Student: The target is the BEACH-type PH domain of human Neurobeachin-like protein 2.

Target sequence: EQREKLVLSAECQLVTVVAVVPGLLEVTTQNVYFYDGSTERVETEEGIGYDFRRPLAQLREVHLRRFNLRRSALELFFIDQANYFLNFPCKVGTTPVSSPSQTPRPQPGPIPPHTQVRNQVYSWLL

Starting minibinder: QSPLEILIYYIKLSGDNDDEDEDEYYERAYRYARAAREIIRSSGGEFARFAAVNPRSLERNLRFLERWRRRKARQ

Computed backbone of the complex, before any changes:
Amino acid sequence: EQREKLVLSAECQLVTVVAVVPGLLEVTTQNVYFYDGSTERVETEEGIGYDFRRPLAQLREVHLRRFNLRRSALELFFIDQANYFLNFPCKVGTTPVSSPSQTPRPQPGPIPPHTQVRNQVYSWLL
Amino acid sequence: QSPLEILIYYIKLSGDNDDEDEDEYYERAYRYARAAREIIRSSGGEFARFAAVNPRSLERNLRFLERWRRRKARQ
């Protein structure tokens, strides 16, 4: 039985067409979670607030994006055409969570998407 | 290009790759930021729900981009 382990925890902003939502991104060995940290949560089509959970296996692409002219955002694309635009303000107070879960392997192709997220967020936080 | 598409593009201001020349990016960003400002000014509140197009941050970005353009003109 495989236990779910935390790989990354970082404050971020979920950017939608209608809102910039402060919250917490957690990437684990199995899932990507966003926890809406707003002081007043807004009713959405999926419920109250902007929380989401997506299986990591469904994450297909990660794109580096700019938000407010700064290269501080990632856009995550999943297999069902869902996408999430996440901005990471450059705040010193966010502490990355260390995890042994990401063993690099020799590959002729691109880095796996969840590894891209971790590496990019670490580069902005450290 | 529709007003909604312009606002979405401005919100994301995406540089689709790291190879894009910074000046080319800023020129594109300037064009879209000005278009977004005009849409917001002319809409009469139609796009008020687009909190991601924050007028204060839009004006701050435009001031930065206008300074960049002035520097380019002196070169």

Tutor: All structures and binding changes discussed here are computational predictions, not experimental observations.

Student: Round 1 mutates the binder with K12Q, S14P, D16Q and N54H. What happens?

Tutor: Predicted binding is far weaker, so the starting design stays. Originally, binder K12 and D16 form salt bridges with target E75 and R65, respectively, while binder S14 rests against that arginine. The mutant cannot be placed reliably. Removing charges and constraining a loop with proline could both hurt, but their effects are not separated.

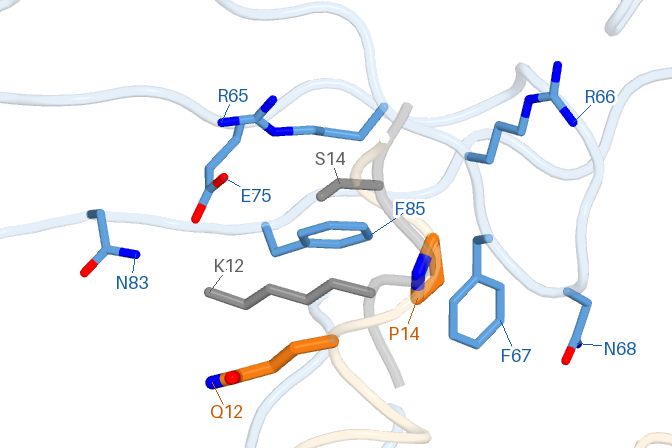
Binder S14P and K12Q near target R65, E75 and F85, with old side chains gray, new ones orange and target residues blue. Throughout, dashed lines are the polar contacts of just the one model drawn; the discussion ignores those that don't recur across predictions.

Student: What about N17D and N61D in round 2?

Tutor: They are predicted to be tolerated, without a gain, and are not kept. Binder D17 gains a hydrogen bond to the backbone of target L64. In helix 3, binder D61 still touches target L69 but loses the asparagine's hydrogen bond to target N68. Gains and losses may cancel.

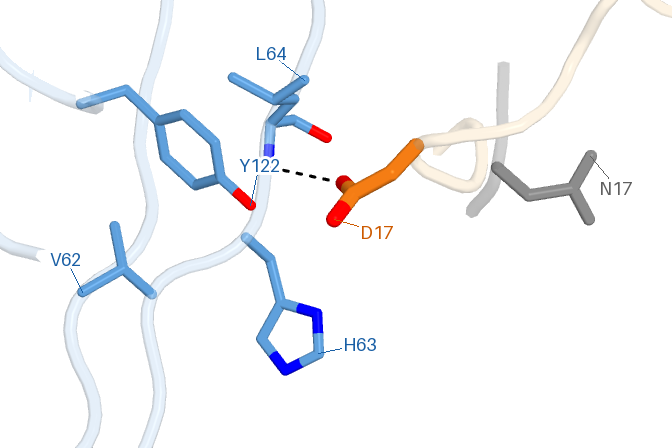
Binder N17D beside target H63 and L64.

Student: Round 3 tries S14V and S42Q.

Tutor: Predicted binding is essentially unchanged, and neither is retained. Binder position 14 lets go of target R65, but the backbone of neighboring G15 hydrogen-bonds to that arginine, perhaps compensating. Binder position 42, in helix 2, makes no lasting contact either way.

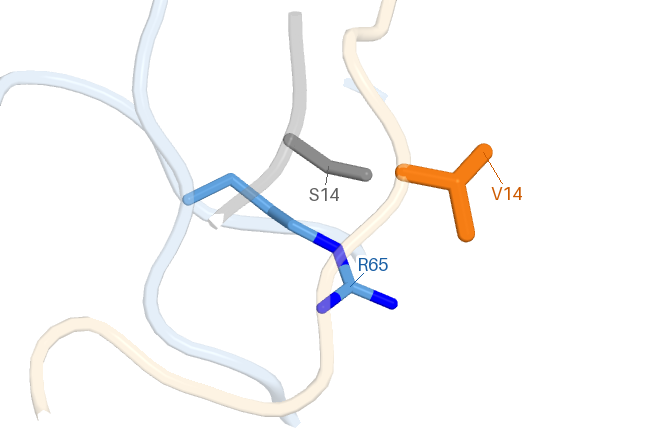
Binder S14V with target R65.

Student: How does L65V fare in round 4?

Tutor: It scores below the starting design and is dropped. Binder L65, in helix 3, lies against target L69, and the valine variant has no dependable docking position. Valine is shorter and less suited to helices, so it may support this hydrophobic contact poorly.

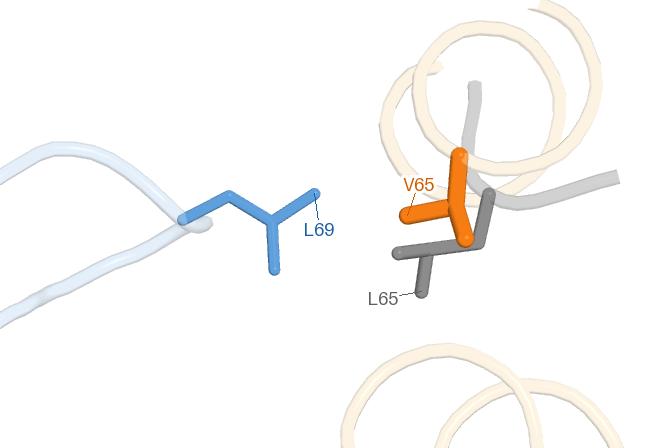
Binder L65V with target L69.

Student: And K12R in round 5?

Tutor: Predicted binding is about the same, so lysine stays. Arginine at this helix 1 position preserves the salt bridge to target E75, as its charge suggests, but gives up contact with target F85. New hydrogen bonds from binder S14 to target R66 bring no net benefit.

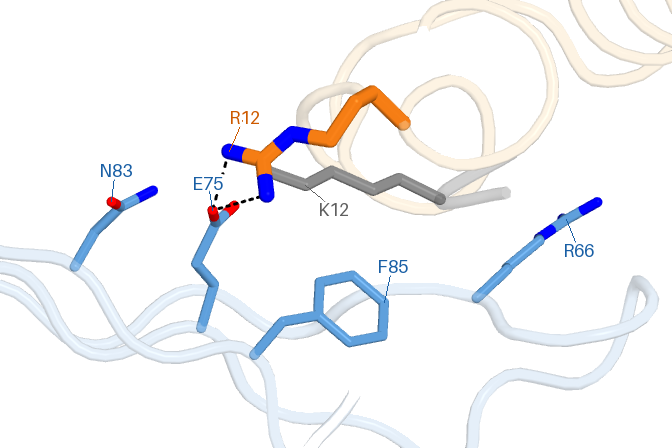
Binder K12R near target R66, E75 and F85.

Student: Round 6 pairs L13F with K72R.

Tutor: The pair scores level with the start and is set aside. Binder L13, in the loop, only grazes target R66 and L69, and the larger phenylalanine finds no stable contact. Binder position 72 has none before or after.

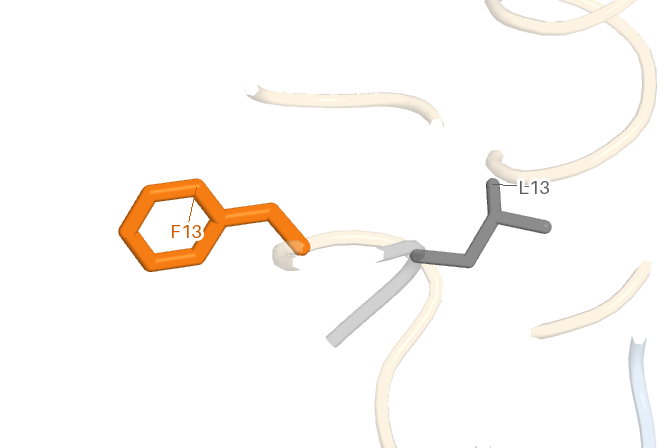
Binder L13F, with the old binder overlaid on the new pose and no target residue near enough to draw.

Student: Round 7 combines I8R, L13Q, D16Q and Y25F. What is the result?

Tutor: Together they are predicted to boost binding, making this the best design so far. Binder Q13 settles against target R66 and L69 and hydrogen-bonds to the latter's backbone, which a leucine side chain cannot do. Binder R8 still meets target V17, and binder F25 still meets target R66 and L69. D16Q removes the salt bridge to target R65, while another appears between binder E22 and target R71. No single mutation can take the credit.

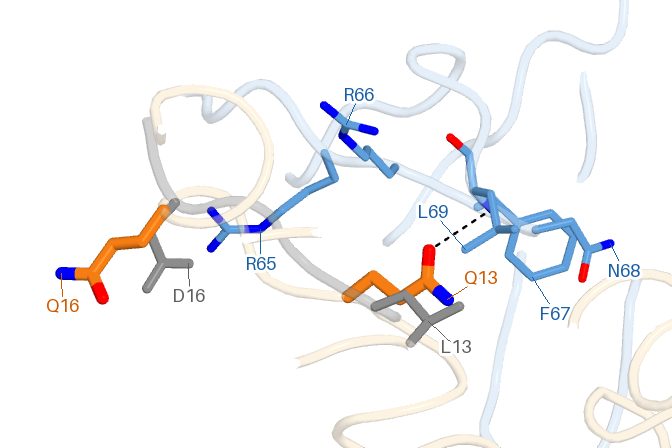
Binder L13Q and D16Q alongside target R65, R66 and L69.

Student: Building on that design, what does N61V do in round 8?

Tutor: It is predicted to diminish binding sharply and is rejected. Binder N61 hydrogen-bonds to target N68 and touches target L69, whereas valine yields no reliable complex. Aspartate is tolerated in round 2 without that bond, so a small polar side chain may matter more than the bond itself.

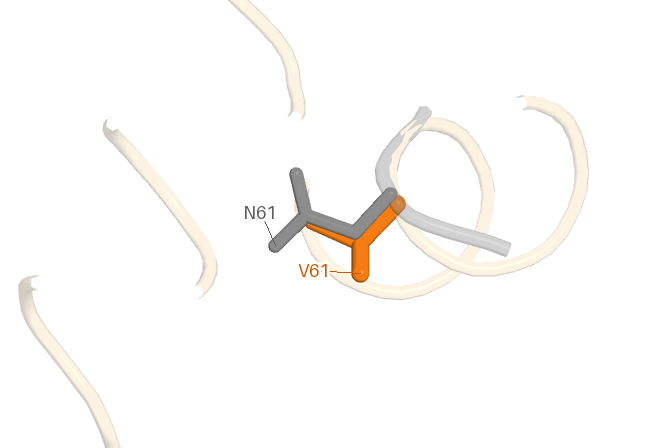
Binder N61V, with the old binder superimposed on the new pose and no target residue within drawing range.

Student: Round 9 brings S57L and N61H.

Tutor: This variant scores far below the best design so far, which stands. Binder S57 only brushes target N68, where binder N61 makes a hydrogen bond. The new arrangement is uncertain. Histidine's ring may fit poorly, although leucine could contribute too.

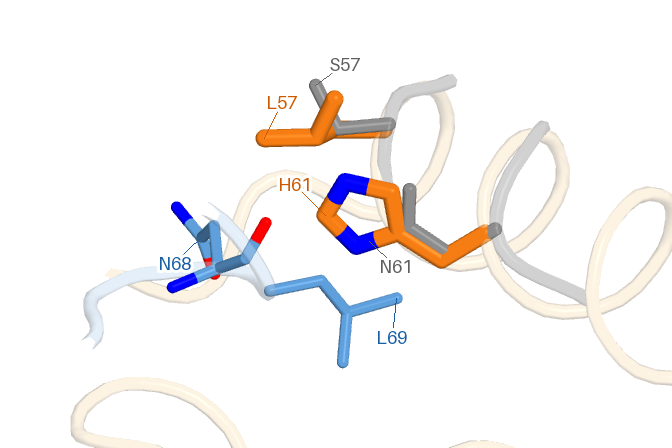
Binder N61H and S57L with target N68 and L69, the old binder overlaid on the new pose.

Student: What follows from Q13E in round 10?

Tutor: Predicted binding is probably reduced, so glutamine stays. Glutamate loses the hydrogen bond to the backbone of target L69 and only skims target R65, R66 and F85. Salt bridges from binder K12 to target E75 and binder E22 to target R66 also vanish. A negative charge here may shift the loop unfavorably, despite the nearby arginines.

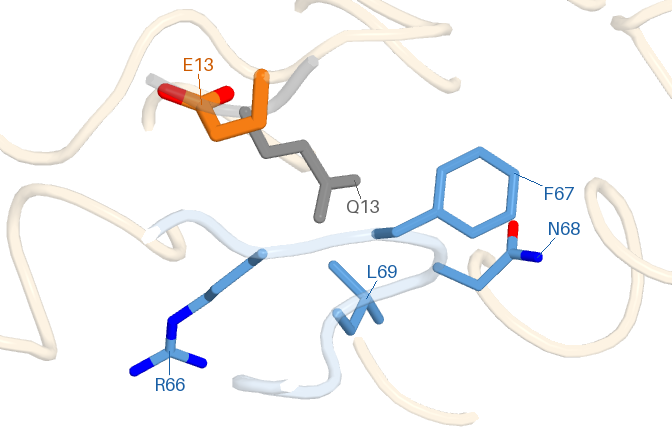
Binder Q13E beside target R66, F67, N68 and L69.

Student: Round 11 makes Y26R, R49L, A51Y and N61Q.

Tutor: The set is predicted to be highly damaging and is discarded. Beforehand, binder Y26 and R49 make only glancing contacts, while binder A51 shares a backbone hydrogen bond with target V18. Afterward, no placement is trustworthy. Tyrosine might crowd that backbone pairing, or glutamine might be too long beside target N68.

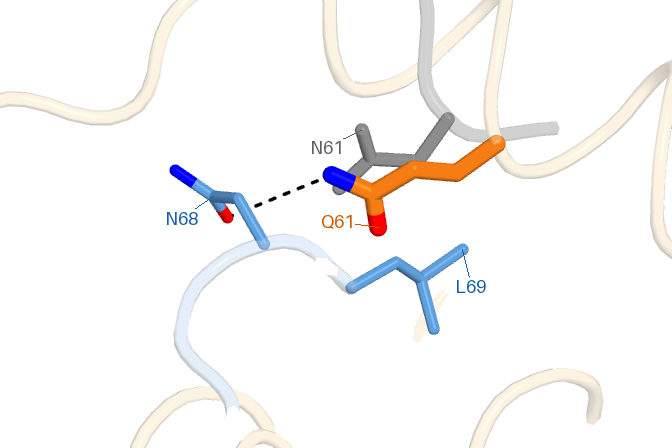
Binder N61Q near target N68 and L69.

Student: How about R8T in round 12?

Tutor: Predicted binding is stronger, and T8 is carried forward. The contacts do not explain why: threonine touches target V17 less than arginine does, and binder K12 loses its salt bridge to target E75.

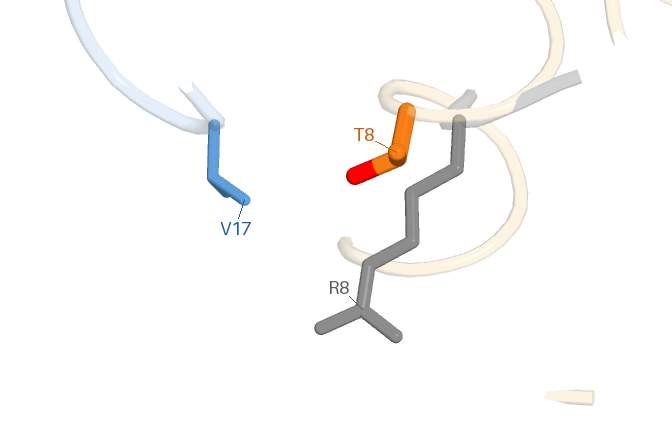
Binder R8T with target V17.

Student: Round 13 applies T8R and I11V.

Tutor: Predicted binding is reduced, so neither is adopted. Binder position 8 grazes target V17 either way, and binder position 11 keeps touching target F67. Binder K12 regains its salt bridge, while binder F50 loses target V18. Undoing the previous mutation plausibly costs something, but valine's share is unclear from this pair.

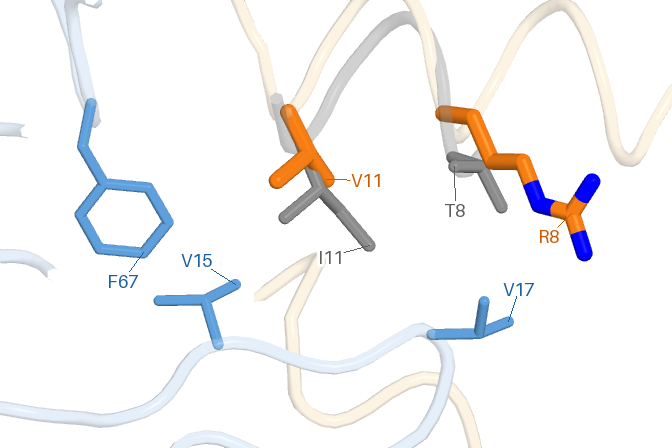
Binder I11V and T8R near target V15, V17 and F67.

Student: What do K12F and Q13G do in round 14?

Tutor: They are predicted to be advantageous, and both enter the best design so far. Where binder K12 touches only target F85, phenylalanine spreads across target V15, T16, V17 and F85. Binder G13 gives up glutamine's contact with target R66. An aromatic ring plausibly suits this largely nonpolar strand surface, though glycine's flexibility may also help, and neither mutation is tested alone.

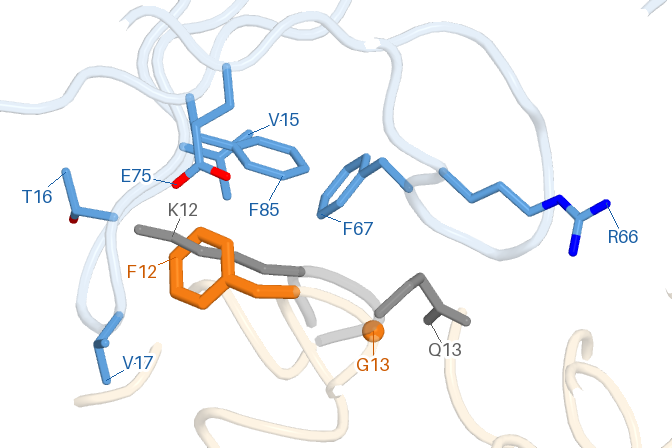
Binder K12F and Q13G with target V15, T16, V17, R66 and F85.

Student: Round 15 introduces D18E and N61Y.

Tutor: Predicted binding is much weaker, and both are dropped. Binder D18 only lightly touches target L64 and R71, while binder N61 sits against target N68 and L69. The mutant has no convincing bound arrangement. Tyrosine's bulk is the likelier cause, given the other results at binder position 61.

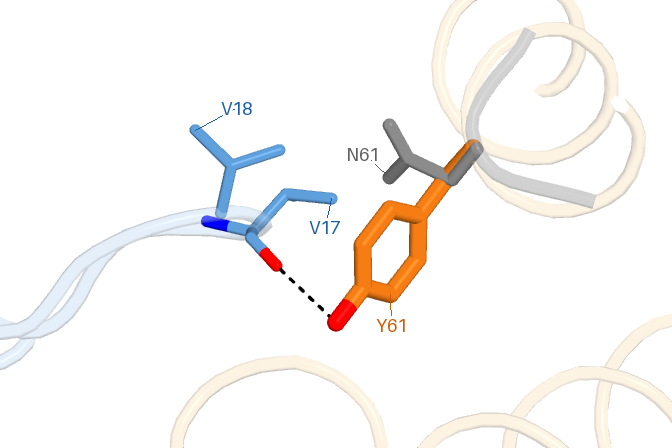
Binder N61Y with target V17 and V18, the old binder superimposed on the new pose.

Student: And F25Y in round 16?

Tutor: Predicted binding is practically unchanged, so F25 remains. Both rings reach from helix 2 to target R66, and tyrosine also touches target L69. The hydroxyl seems to matter little here.

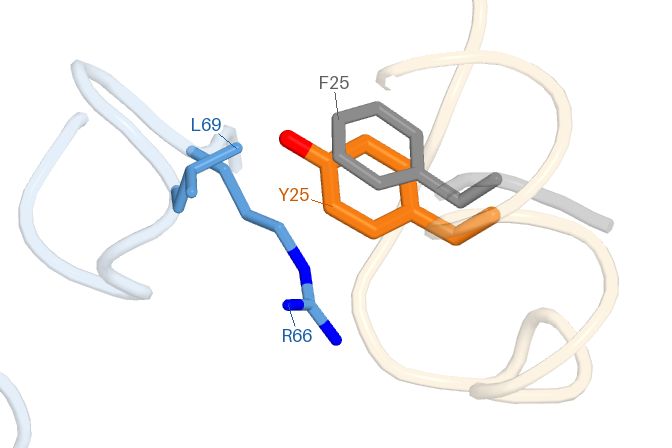
Binder F25Y beside target R66 and L69.

Student: Round 17 tries I11V alone.

Tutor: It scores below the best design so far, so isoleucine stays. Binder I11 rests on target V17, whereas valine meets target F67. Binder A51 also loses its backbone hydrogen bond to target V18, and binder A52 loses target V17. Isoleucine's extra carbon may help seat both helix 1 and that loop.

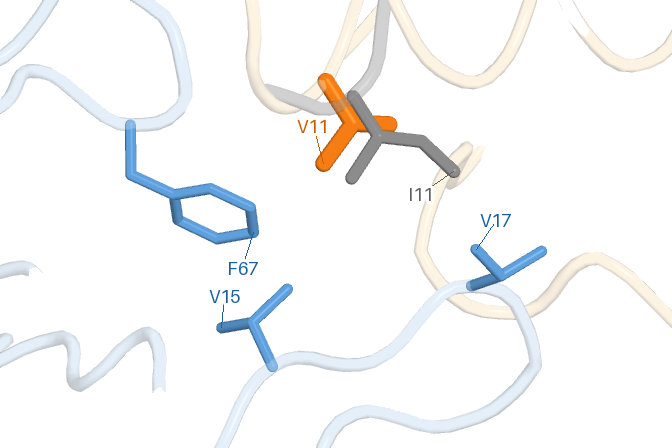
Binder I11V near target V15, V17 and F67.

Student: Which design is best overall?

Tutor: The one from round 14, carrying I8T, K12F, L13G, D16Q and Y25F relative to the start. Its predicted binding is far stronger, with moderate confidence in the modelled interface.

Final sequence: QSPLEILTYYIFGSGQNDDEDEDEFYERAYRYARAAREIIRSSGGEFARFAAVNPRSLERNLRFLERWRRRKARQ

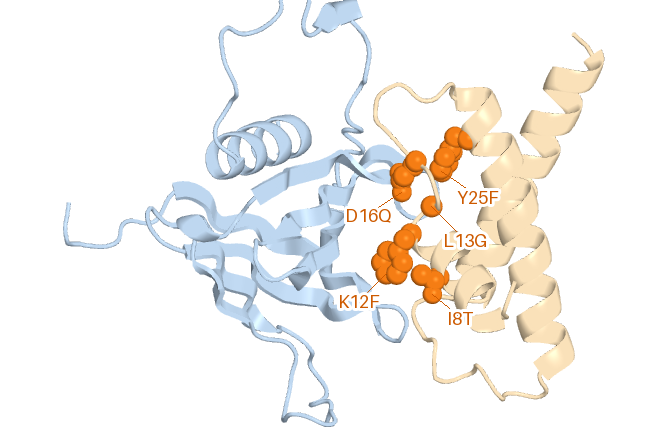
The whole final complex, with the target pale blue, the binder pale orange and side chains that differ from the start as orange spheres.

Student: What does this target want from a binder?

Tutor: The predictions favor nonpolar cover for target V15, T16, V17 and F85. That means isoleucine over valine at binder position 11, and phenylalanine at 12, tested together with glycine at 13. Binder F50 and A52 add contacts with target V17, while binder A51 pairs its backbone with target V18.

Around target N68 and L69, they favor a small polar residue at binder position 61, alongside hydrophobic binder F64 and L65. Target R66 accepts either phenylalanine or tyrosine at binder position 25, and polar binder Q16 hydrogen-bonds with target R65 and R66. The starting salt bridges appear dispensable.

On the binder, the predictions prefer threonine to arginine at 8, and argue against valine at 11, 61 or 65 and probably glutamate at 13. They also caution against enlarging N61: histidine, glutamine and tyrosine each accompany a large predicted loss, though always alongside other mutations.